# Side-chain swaps in a nanobody modelled against a DUF952 domain-containing protein

The target is a DUF952 domain-containing protein from Microbacteriaceae.

Target sequence: MDEIVCHIAIADDWGMSRKFGEYEVATRGVPWEPGEYIRACDPADVADVVATVYADVRLPLLRIDCSVAGLARHGVEVTRVDGRPRIHGPIPMNPDAVVGERPLTA

Starting nanobody, numbered sequentially like the target: QVQLVESGGGLVRTGGSLRLSCAASGSTLRFYYFKWYRQAPGLQREWIATILRRNRTEYASSVEGRFTGSRENEETVYLYLNNLEPEDTAVYYCEVGLFGTGGTYWGQGTQVTVSS

Modelled complex:
Amino acid sequence: MDEIVCHIAIADDWGMSRKFGEYEVATRGVPWEPGEYIRACDPADVADVVATVYADVRLPLLRIDCSVAGLARHGVEVTRVDGRPRIHGPIPMNPDAVVGERPLTA
Amino acid sequence: QVQLVESGGGLVRTGGSLRLSCAASGSTLRFYYFKWYRQAPGLQREWIATILRRNRTEYASSVEGRFTGSRENEETVYLYLNNLEPEDTAVYYCEVGLFGTGGTYWGQGTQVTVSS
Repeated sequence: MDEIVCHIAIADDWGMSRKFGEYEVATRGVPWEPGEYIRACDPADVADVVATVYADVRLPLLRIDCSVAGLARHGVEVTRVDGRPRIHGPIPMNPDAVVGERPLTA
Repeated sequence: QVQLVESGGGLVRTGGSLRLSCAASGSTLRFYYFKWYRQAPGLQREWIATILRRNRTEYASSVEGRFTGSRENEETVYLYLNNLEPEDTAVYYCEVGLFGTGGTYWGQGTQVTVSS
């Protein structure tokens, strides 16, 4: 089975990024920069990340599910530090890499 | 408050060149993309270029090969207009979009007039 990692996106950032073919926000509206990473978590950790990292975000949020293998096929590496996944590059807006998009409740 | 200022328009002869500038300021949020549009009197506004981060650019077919967009920094973009024709006469507008809000902003425009 293909490994899935999750990113929590502000819905408006994700929506704009779909128009441009790739997503380049590291976390909470902060732009990703080359040499940095986009914050990710395992599916089981999504609720905790929302409750902590995004506790003060009042904008609509999405859960974005990414295939690790799909990301790799598009030149985007996923690594882990202390068990936490990191996405190293812009997320391509391709169903090979992005396998789920669903609203999160506040 | 976000402010967006176009400049560099003017009167130029057919075959001439101009450089337009668009400068954004007044936001604590980062500027994501810039777009250039133009509008002749009585016509619909026409998208002509998008300038993304890391100088990714896209162009309308009507201007591709003649116009070149570039991004000097996070806040400033240029549009180089080459081989201008009378049909390029229009007010040129810049749009900026911000990270984190979905907000977009427009400038007042800069007039480009191409004479025979």

None of these binders has been made or assayed, and all structures and effects on binding are computed predictions.

Design 1. Tyr32Thr (CDR1), Arg54Gly (CDR2) and Gly102Leu (CDR3) are applied together to the starting nanobody. Tyr32 rests against target Met16, Phe20 and Glu24 and hydrogen-bonds to Ser17. Arg54 forms salt bridges with target Glu22 and Glu24 and touches Pro34, while Gly102 grazes target Asp12 and Met16. The combination is predicted to destabilize the complex greatly and is dropped. No reliable binding mode emerges. Losing both an aromatic ring and a charged group is a plausible cause, but the swaps cannot be judged separately.

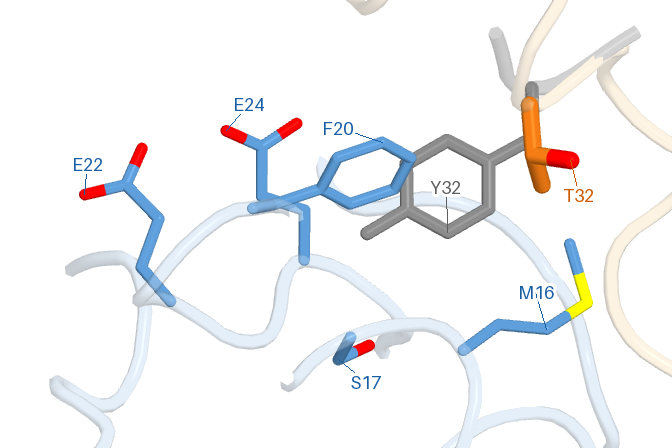
Tyr32Thr beside target Met16, Ser17, Phe20, Glu22 and Glu24, with the old side chain gray, the new one orange and target residues blue. Throughout, dashed lines are the polar contacts of just the one model drawn; only those that persist from model to model count as bonds in the text.

Design 2. Lys35Met, again in the starting nanobody, changes a CDR1 residue that lies against target Phe20. The result is a better predicted binder and becomes the best design so far. Met35 keeps the contact, and binder Arg54 gains one with target Trp32. Methionine probably suits the aromatic surface because it offers similar reach without a charge to bury.

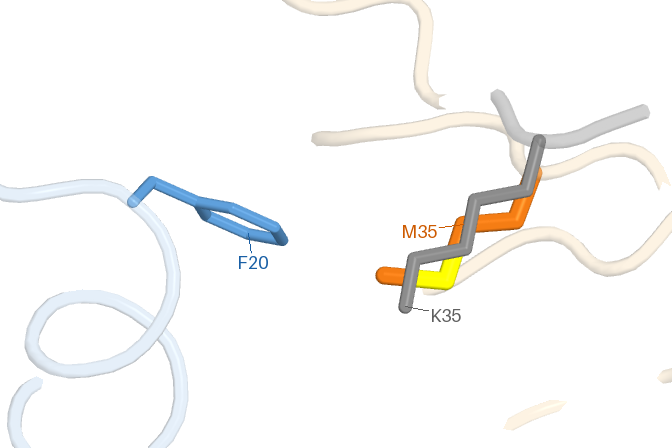
Lys35Met beside target Phe20.

Design 3. Arg30Val replaces a CDR1 arginine that touches target Pro31 and forms a salt bridge with Glu33. The swap is predicted to be harmful, so Arg30 stays. Valine still meets Pro31, which binder Arg53 now also touches, but it cannot pair with Glu33. The missing charge is the likely cost.

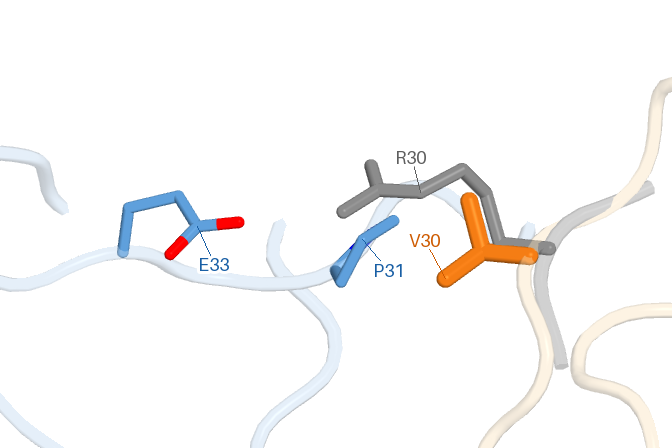
Arg30Val with target Pro31 and Glu33.

Design 4. Arg54Lys alters the residue that bridges target Glu22 and Glu24 and leans on Trp32 and Pro34. This is a poorer predicted binder than the best design so far and is set aside. Lys54 retains Glu24 and Pro34 but loses Glu22 and Trp32. Positive charge alone seems insufficient here, perhaps because lysine lacks arginine's broad, flat hydrogen-bonding end.

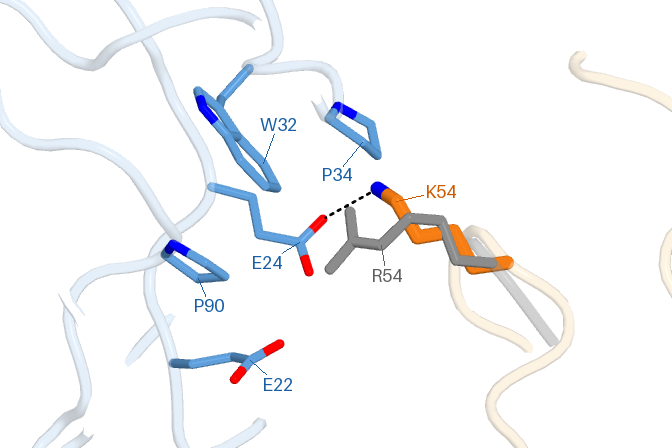
Arg54Lys with target Glu22, Glu24, Trp32 and Pro34.

Design 5. Arg56Thr changes a CDR2 residue that hydrogen-bonds to the backbone of target Phe20 and lies along Glu22, forming a salt bridge with it. A large destabilization of the complex is predicted, and the swap is discarded. Thr56 makes no lasting contact, and binder Arg54 also loses target Glu22 and Trp32. Threonine is probably too short to reach either of Arg56's partners, and it has no charge to offer the glutamate.

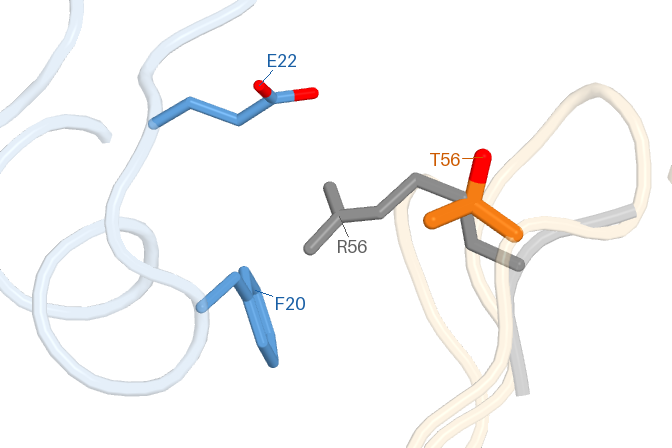
Arg56Thr near target Phe20 and Glu22.

Design 6. Leu52Ile exchanges the CDR2 leucine that sits against target Phe20 for its isomer. The swap is predicted to be very harmful, and Leu52 remains. Ile52 still touches Phe20, so the contacts do not explain the result. Branching closer to the backbone may fit this site poorly.

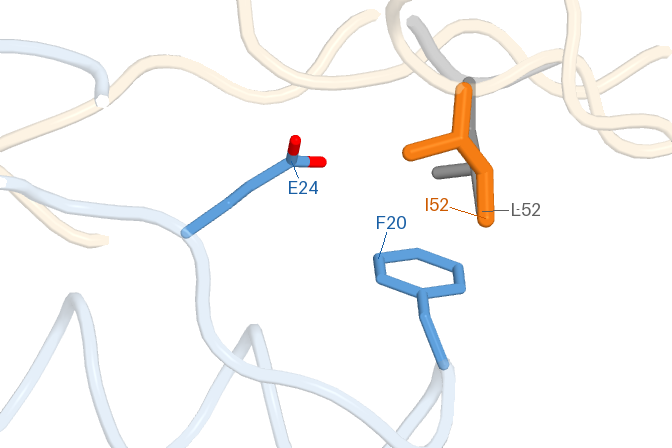
Leu52Ile with target Phe20 and Glu24.

Design 7. Arg54Tyr puts an aromatic ring in place of the arginine that engages target Glu22, Glu24, Trp32 and Pro34. The swap is predicted to be harmless but brings no clear gain, so Arg54 is retained. Tyr54 gives up the salt bridges, keeps Pro34 and hydrogen-bonds to target Glu33. A long, flat side chain with a polar tip can apparently compensate through a different glutamate.

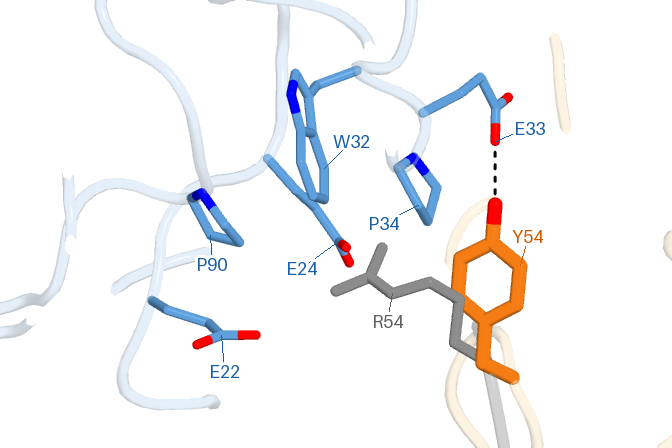
Arg54Tyr among target Glu22, Glu24, Trp32, Glu33 and Pro34.

Design 8. Arg54Ile places a branched hydrocarbon at the same position, where arginine pairs with target Glu22 and Glu24. This is a far poorer predicted binder and is not kept. The nanobody cannot be placed on the target with confidence. Unlike arginine, lysine or tyrosine, isoleucine cannot donate a side-chain hydrogen bond, which probably leaves it ill suited to this acidic patch.

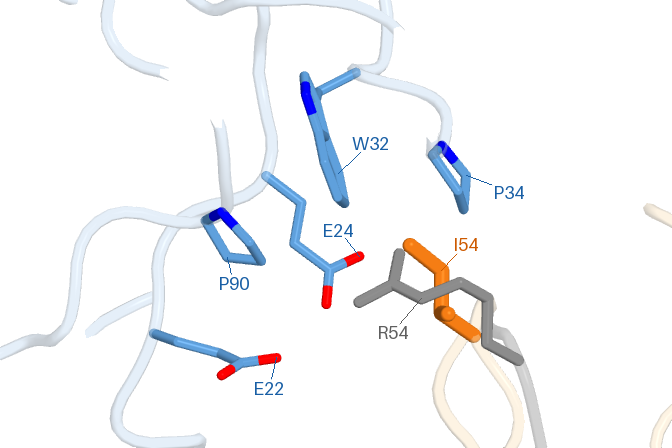
Arg54Ile with target Glu22, Glu24, Trp32 and Pro34.

Design 9. Leu52Trp enlarges the CDR2 side chain that meets target Phe20. The swap is predicted to destabilize the complex strongly and is rejected. Trp52 touches target Lys19 and Phe20, and binder Arg56 also comes to rest on Phe20. However, binder Tyr33 and Met35 lose their hold on that residue, and binder Tyr32 loses target Glu24. The bulky indole seems to gain its contacts at the expense of its neighbours.

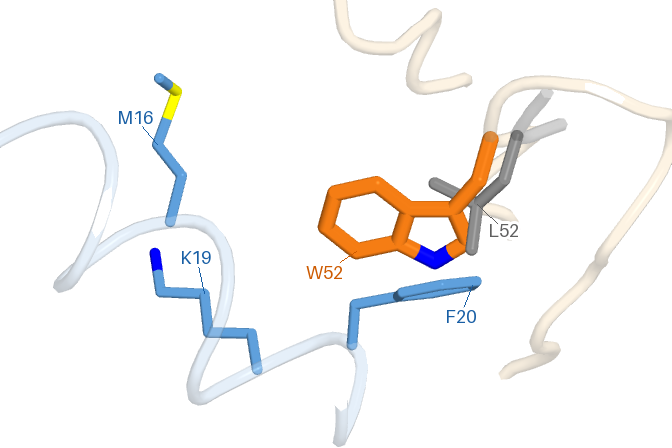
Leu52Trp with target Met16, Lys19 and Phe20.

Design 10. Arg53Met replaces a CDR2 arginine that forms salt bridges with target Glu24 and Glu33 and hydrogen-bonds to the backbone of Trp32. The prediction is that this is very harmful, so Arg53 stays. Met53 only brushes target Glu24, Pro31 and Glu33. Binder Arg56 picks up a salt bridge to Glu24, while binder Arg54 loses its bridge to Glu22. Methionine has much of arginine's length, so the missing charge and hydrogen-bond donors are the likely explanation.

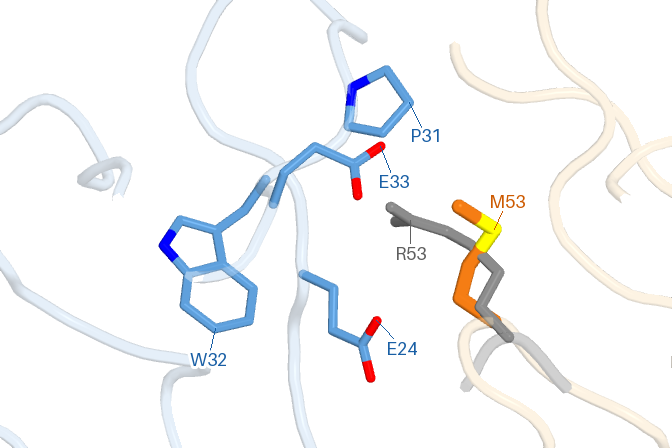
Arg53Met with target Glu24, Pro31, Trp32 and Glu33.

Design 11. Leu52Gly removes the leucine side chain that lies against target Phe20. The result is a much poorer predicted binder and is abandoned. Gly52 hardly reaches Phe20, and binder Tyr32 and Met35 lose contact with it. Binder Arg56 now touches Phe20 but no longer hydrogen-bonds to its backbone. Together with the isoleucine and tryptophan results, this suggests that leucine's particular size and shape support the cluster around that ring.

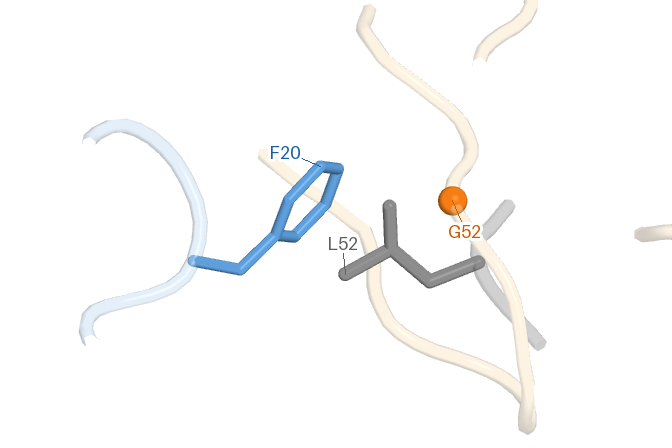
Leu52Gly beside target Phe20.

Design 12. Phe99Tyr adds a hydroxyl to the CDR3 ring that contacts target Val25 and Pro31. It is predicted to destabilize the complex and is not carried forward. Tyr99 keeps both contacts, but binder Tyr32 and Arg53 no longer lie against target Glu24, and binder Arg54 loses its salt bridge to Glu22. The hydroxyl finds no evident partner and may shift the binder on this nonpolar patch.

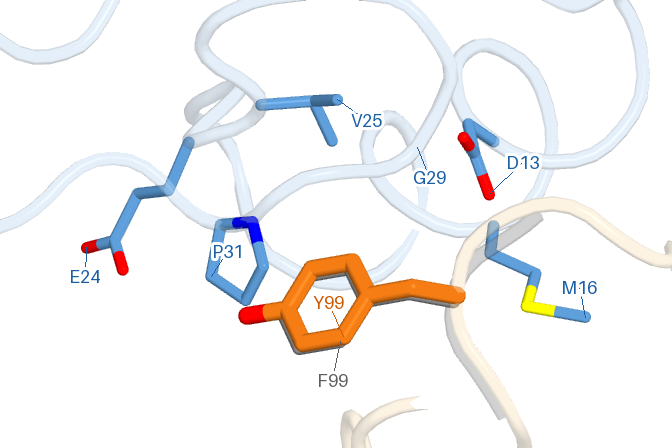
Phe99Tyr with target Glu24, Val25, Gly29 and Pro31.

Design 13. Tyr32Phe removes the hydroxyl from the CDR1 residue that touches target Met16, Phe20 and Glu24 and hydrogen-bonds to Ser17. The swap is predicted to stabilize the complex and joins Met35 in the best design so far. Phe32 keeps Met16 and Phe20 while giving up Ser17 and Glu24, and binder Arg53 gains contact with target Pro31. The ring appears to be the useful part, and the hydrogen bond may not have repaid the cost of taking the hydroxyl out of water.

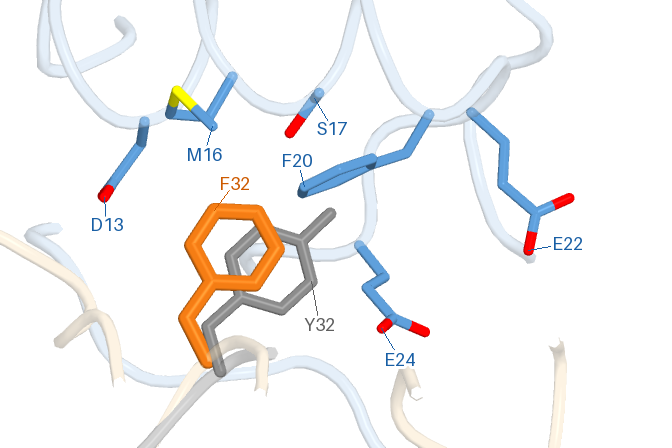
Tyr32Phe with target Met16, Ser17, Phe20 and Glu24.

Design 14. Phe99Tyr is now made with binder Phe32 present, again changing the ring that meets target Val25 and Pro31. It is predicted to be harmful here too, and Phe99 stays. Tyr99 holds the same contacts and binder Phe32 gains target Ser17, but binder Arg54 once more loses its salt bridge to Glu22. The repetition suggests that this site prefers a ring without a hydroxyl.

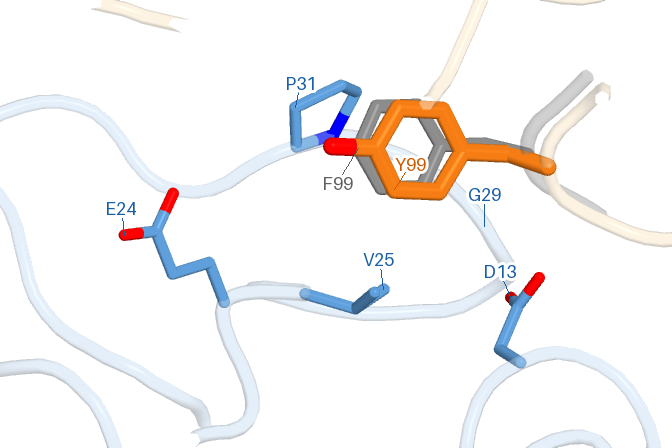
Phe99Tyr with target Asp13, Val25, Gly29 and Pro31.

Design 15. Met35Phe in CDR1 is combined with Thr101Ser and Gly102Ser in CDR3. Met35 contacts target Phe20, whereas Thr101 only skims target Asp12 and Leu59, and Gly102 skims Asp12. Together the swaps are predicted to be helpful, and all three enter the best design so far. Phe35 reaches target Met16 as well as Phe20, while both serines stay marginal near Asp12 and Leu59. Binder Arg53 and Arg54 lose target Pro31 and Pro34, respectively. Wider nonpolar contact at position 35 could explain the gain, but no swap is isolated here.

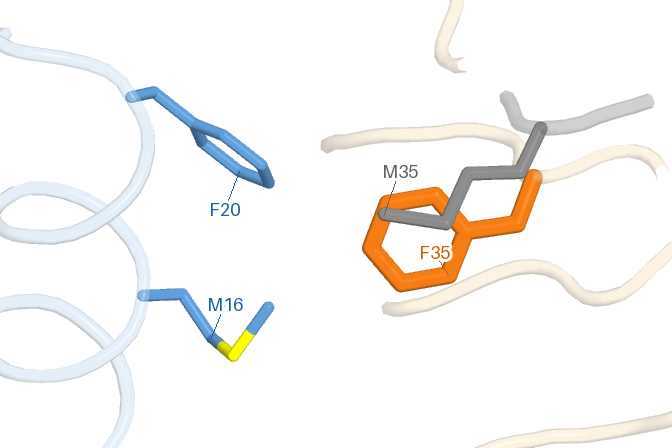
Met35Phe with target Met16 and Phe20.

Design 16. Phe32Ile substitutes an aliphatic side chain for the CDR1 ring lying on target Met16 and Phe20. The swap is predicted to destabilize the complex severely, so Phe32 is kept. The model yields no dependable arrangement of the two proteins. Since both tyrosine and phenylalanine are accommodated, the position probably needs a flat aromatic face rather than hydrophobicity alone.

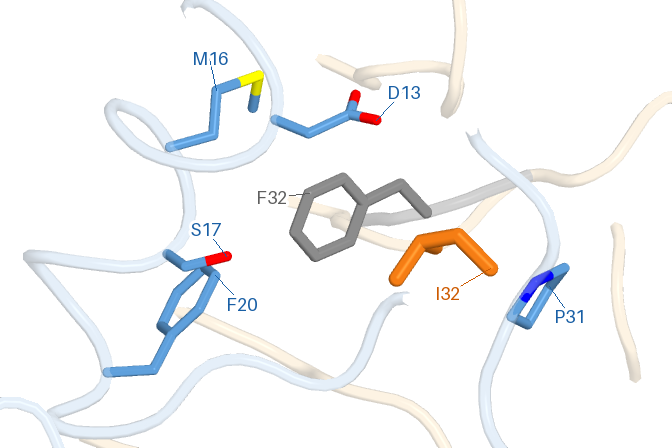
Phe32Ile with target Met16, Ser17 and Phe20.

Design 17. Phe35Lys restores the starting residue where phenylalanine contacts target Met16 and Phe20. This is a far poorer predicted binder than the best design so far, and Phe35 remains. Lys35 makes only glancing contact with Met16 and none with Phe20. As in design 2, an uncharged, hydrophobic residue seems to suit this surface better, although the comparison does not separate phenylalanine from methionine.

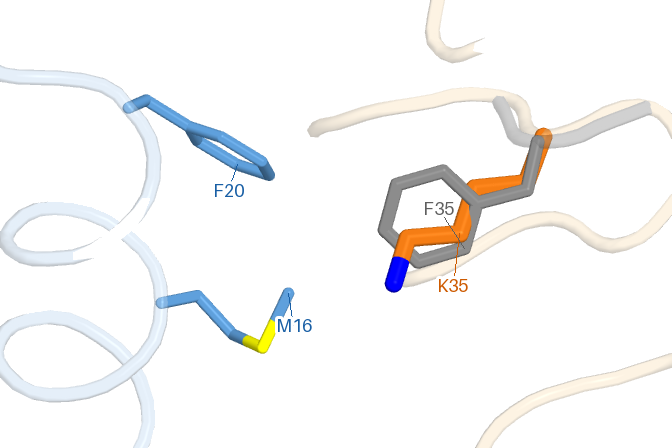
Phe35Lys with target Met16 and Phe20.

Design 18. Gly103Ser adds a small polar side chain at a CDR3 position that only grazes target Asp12. The swap is predicted to be essentially neutral and is not adopted. Ser103 makes no persistent contact with the target, which suggests that the position lies outside the working interface.

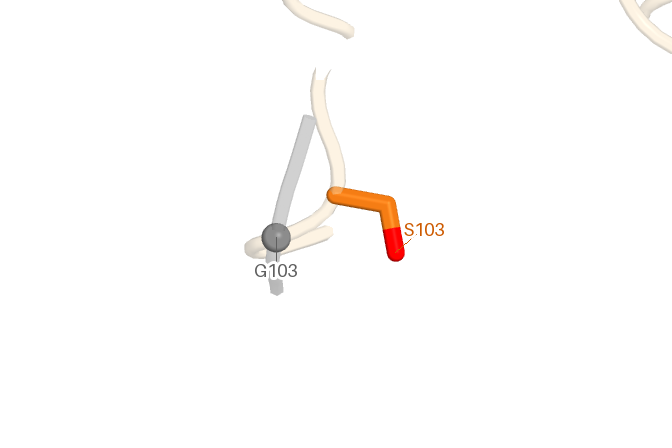
Gly103Ser, with no target residue near enough to be drawn.

The best design overall is design 15, which differs from the start by Tyr32Phe, Lys35Phe, Thr101Ser and Gly102Ser. It is a far better predicted binder than the starting nanobody, and its interface is modelled with confidence.

Final sequence: QVQLVESGGGLVRTGGSLRLSCAASGSTLRFFYFFWYRQAPGLQREWIATILRRNRTEYASSVEGRFTGSRENEETVYLYLNNLEPEDTAVYYCEVGLFGSSGTYWGQGTQVTVSS

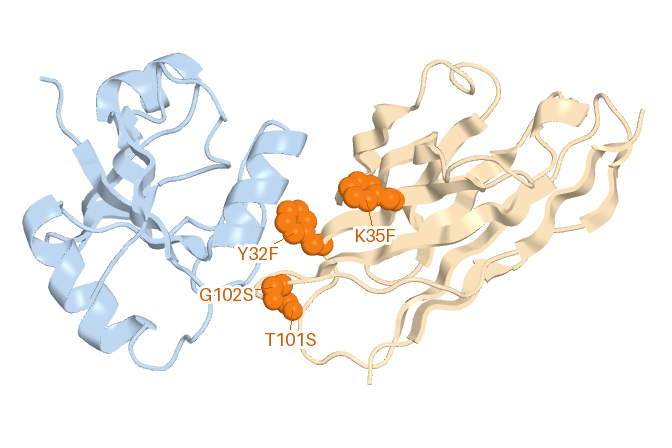
The final complex, with the target pale blue, the binder pale orange and side chains that differ from the start shown as orange spheres.

The predictions favor a binder that surrounds Met16 and Phe20 of the target's helix with hydrophobic side chains. Binder Phe32, Tyr33 and Phe35 touch both residues, and Thr50 and Leu52 add to the cover of Phe20. Position 32 does best with an aromatic ring lacking a hydroxyl, position 35 with a large uncharged residue, and position 52 with leucine. In CDR3, phenylalanine is preferred at position 99, against target Val25, Gly29 and Pro31, while the backbone of binder Gly100 hydrogen-bonds to target Asp13.

For the target's acidic loop residues, the predictions favor arginines: binder Arg30 for Glu33, Arg53 for Glu24 and Glu33, Arg54 for Glu22 and Glu24, and Arg56 for Glu22. Arg53 and Arg56 also hydrogen-bond to the target backbone, and among the replacements tried only tyrosine at position 54 does about as well as arginine. The predictions disfavor short or nonpolar substitutes for these arginines, lysine at 35 or 54, isoleucine at 32, a larger, smaller or differently branched residue at 52, and a hydroxyl on the ring at 99.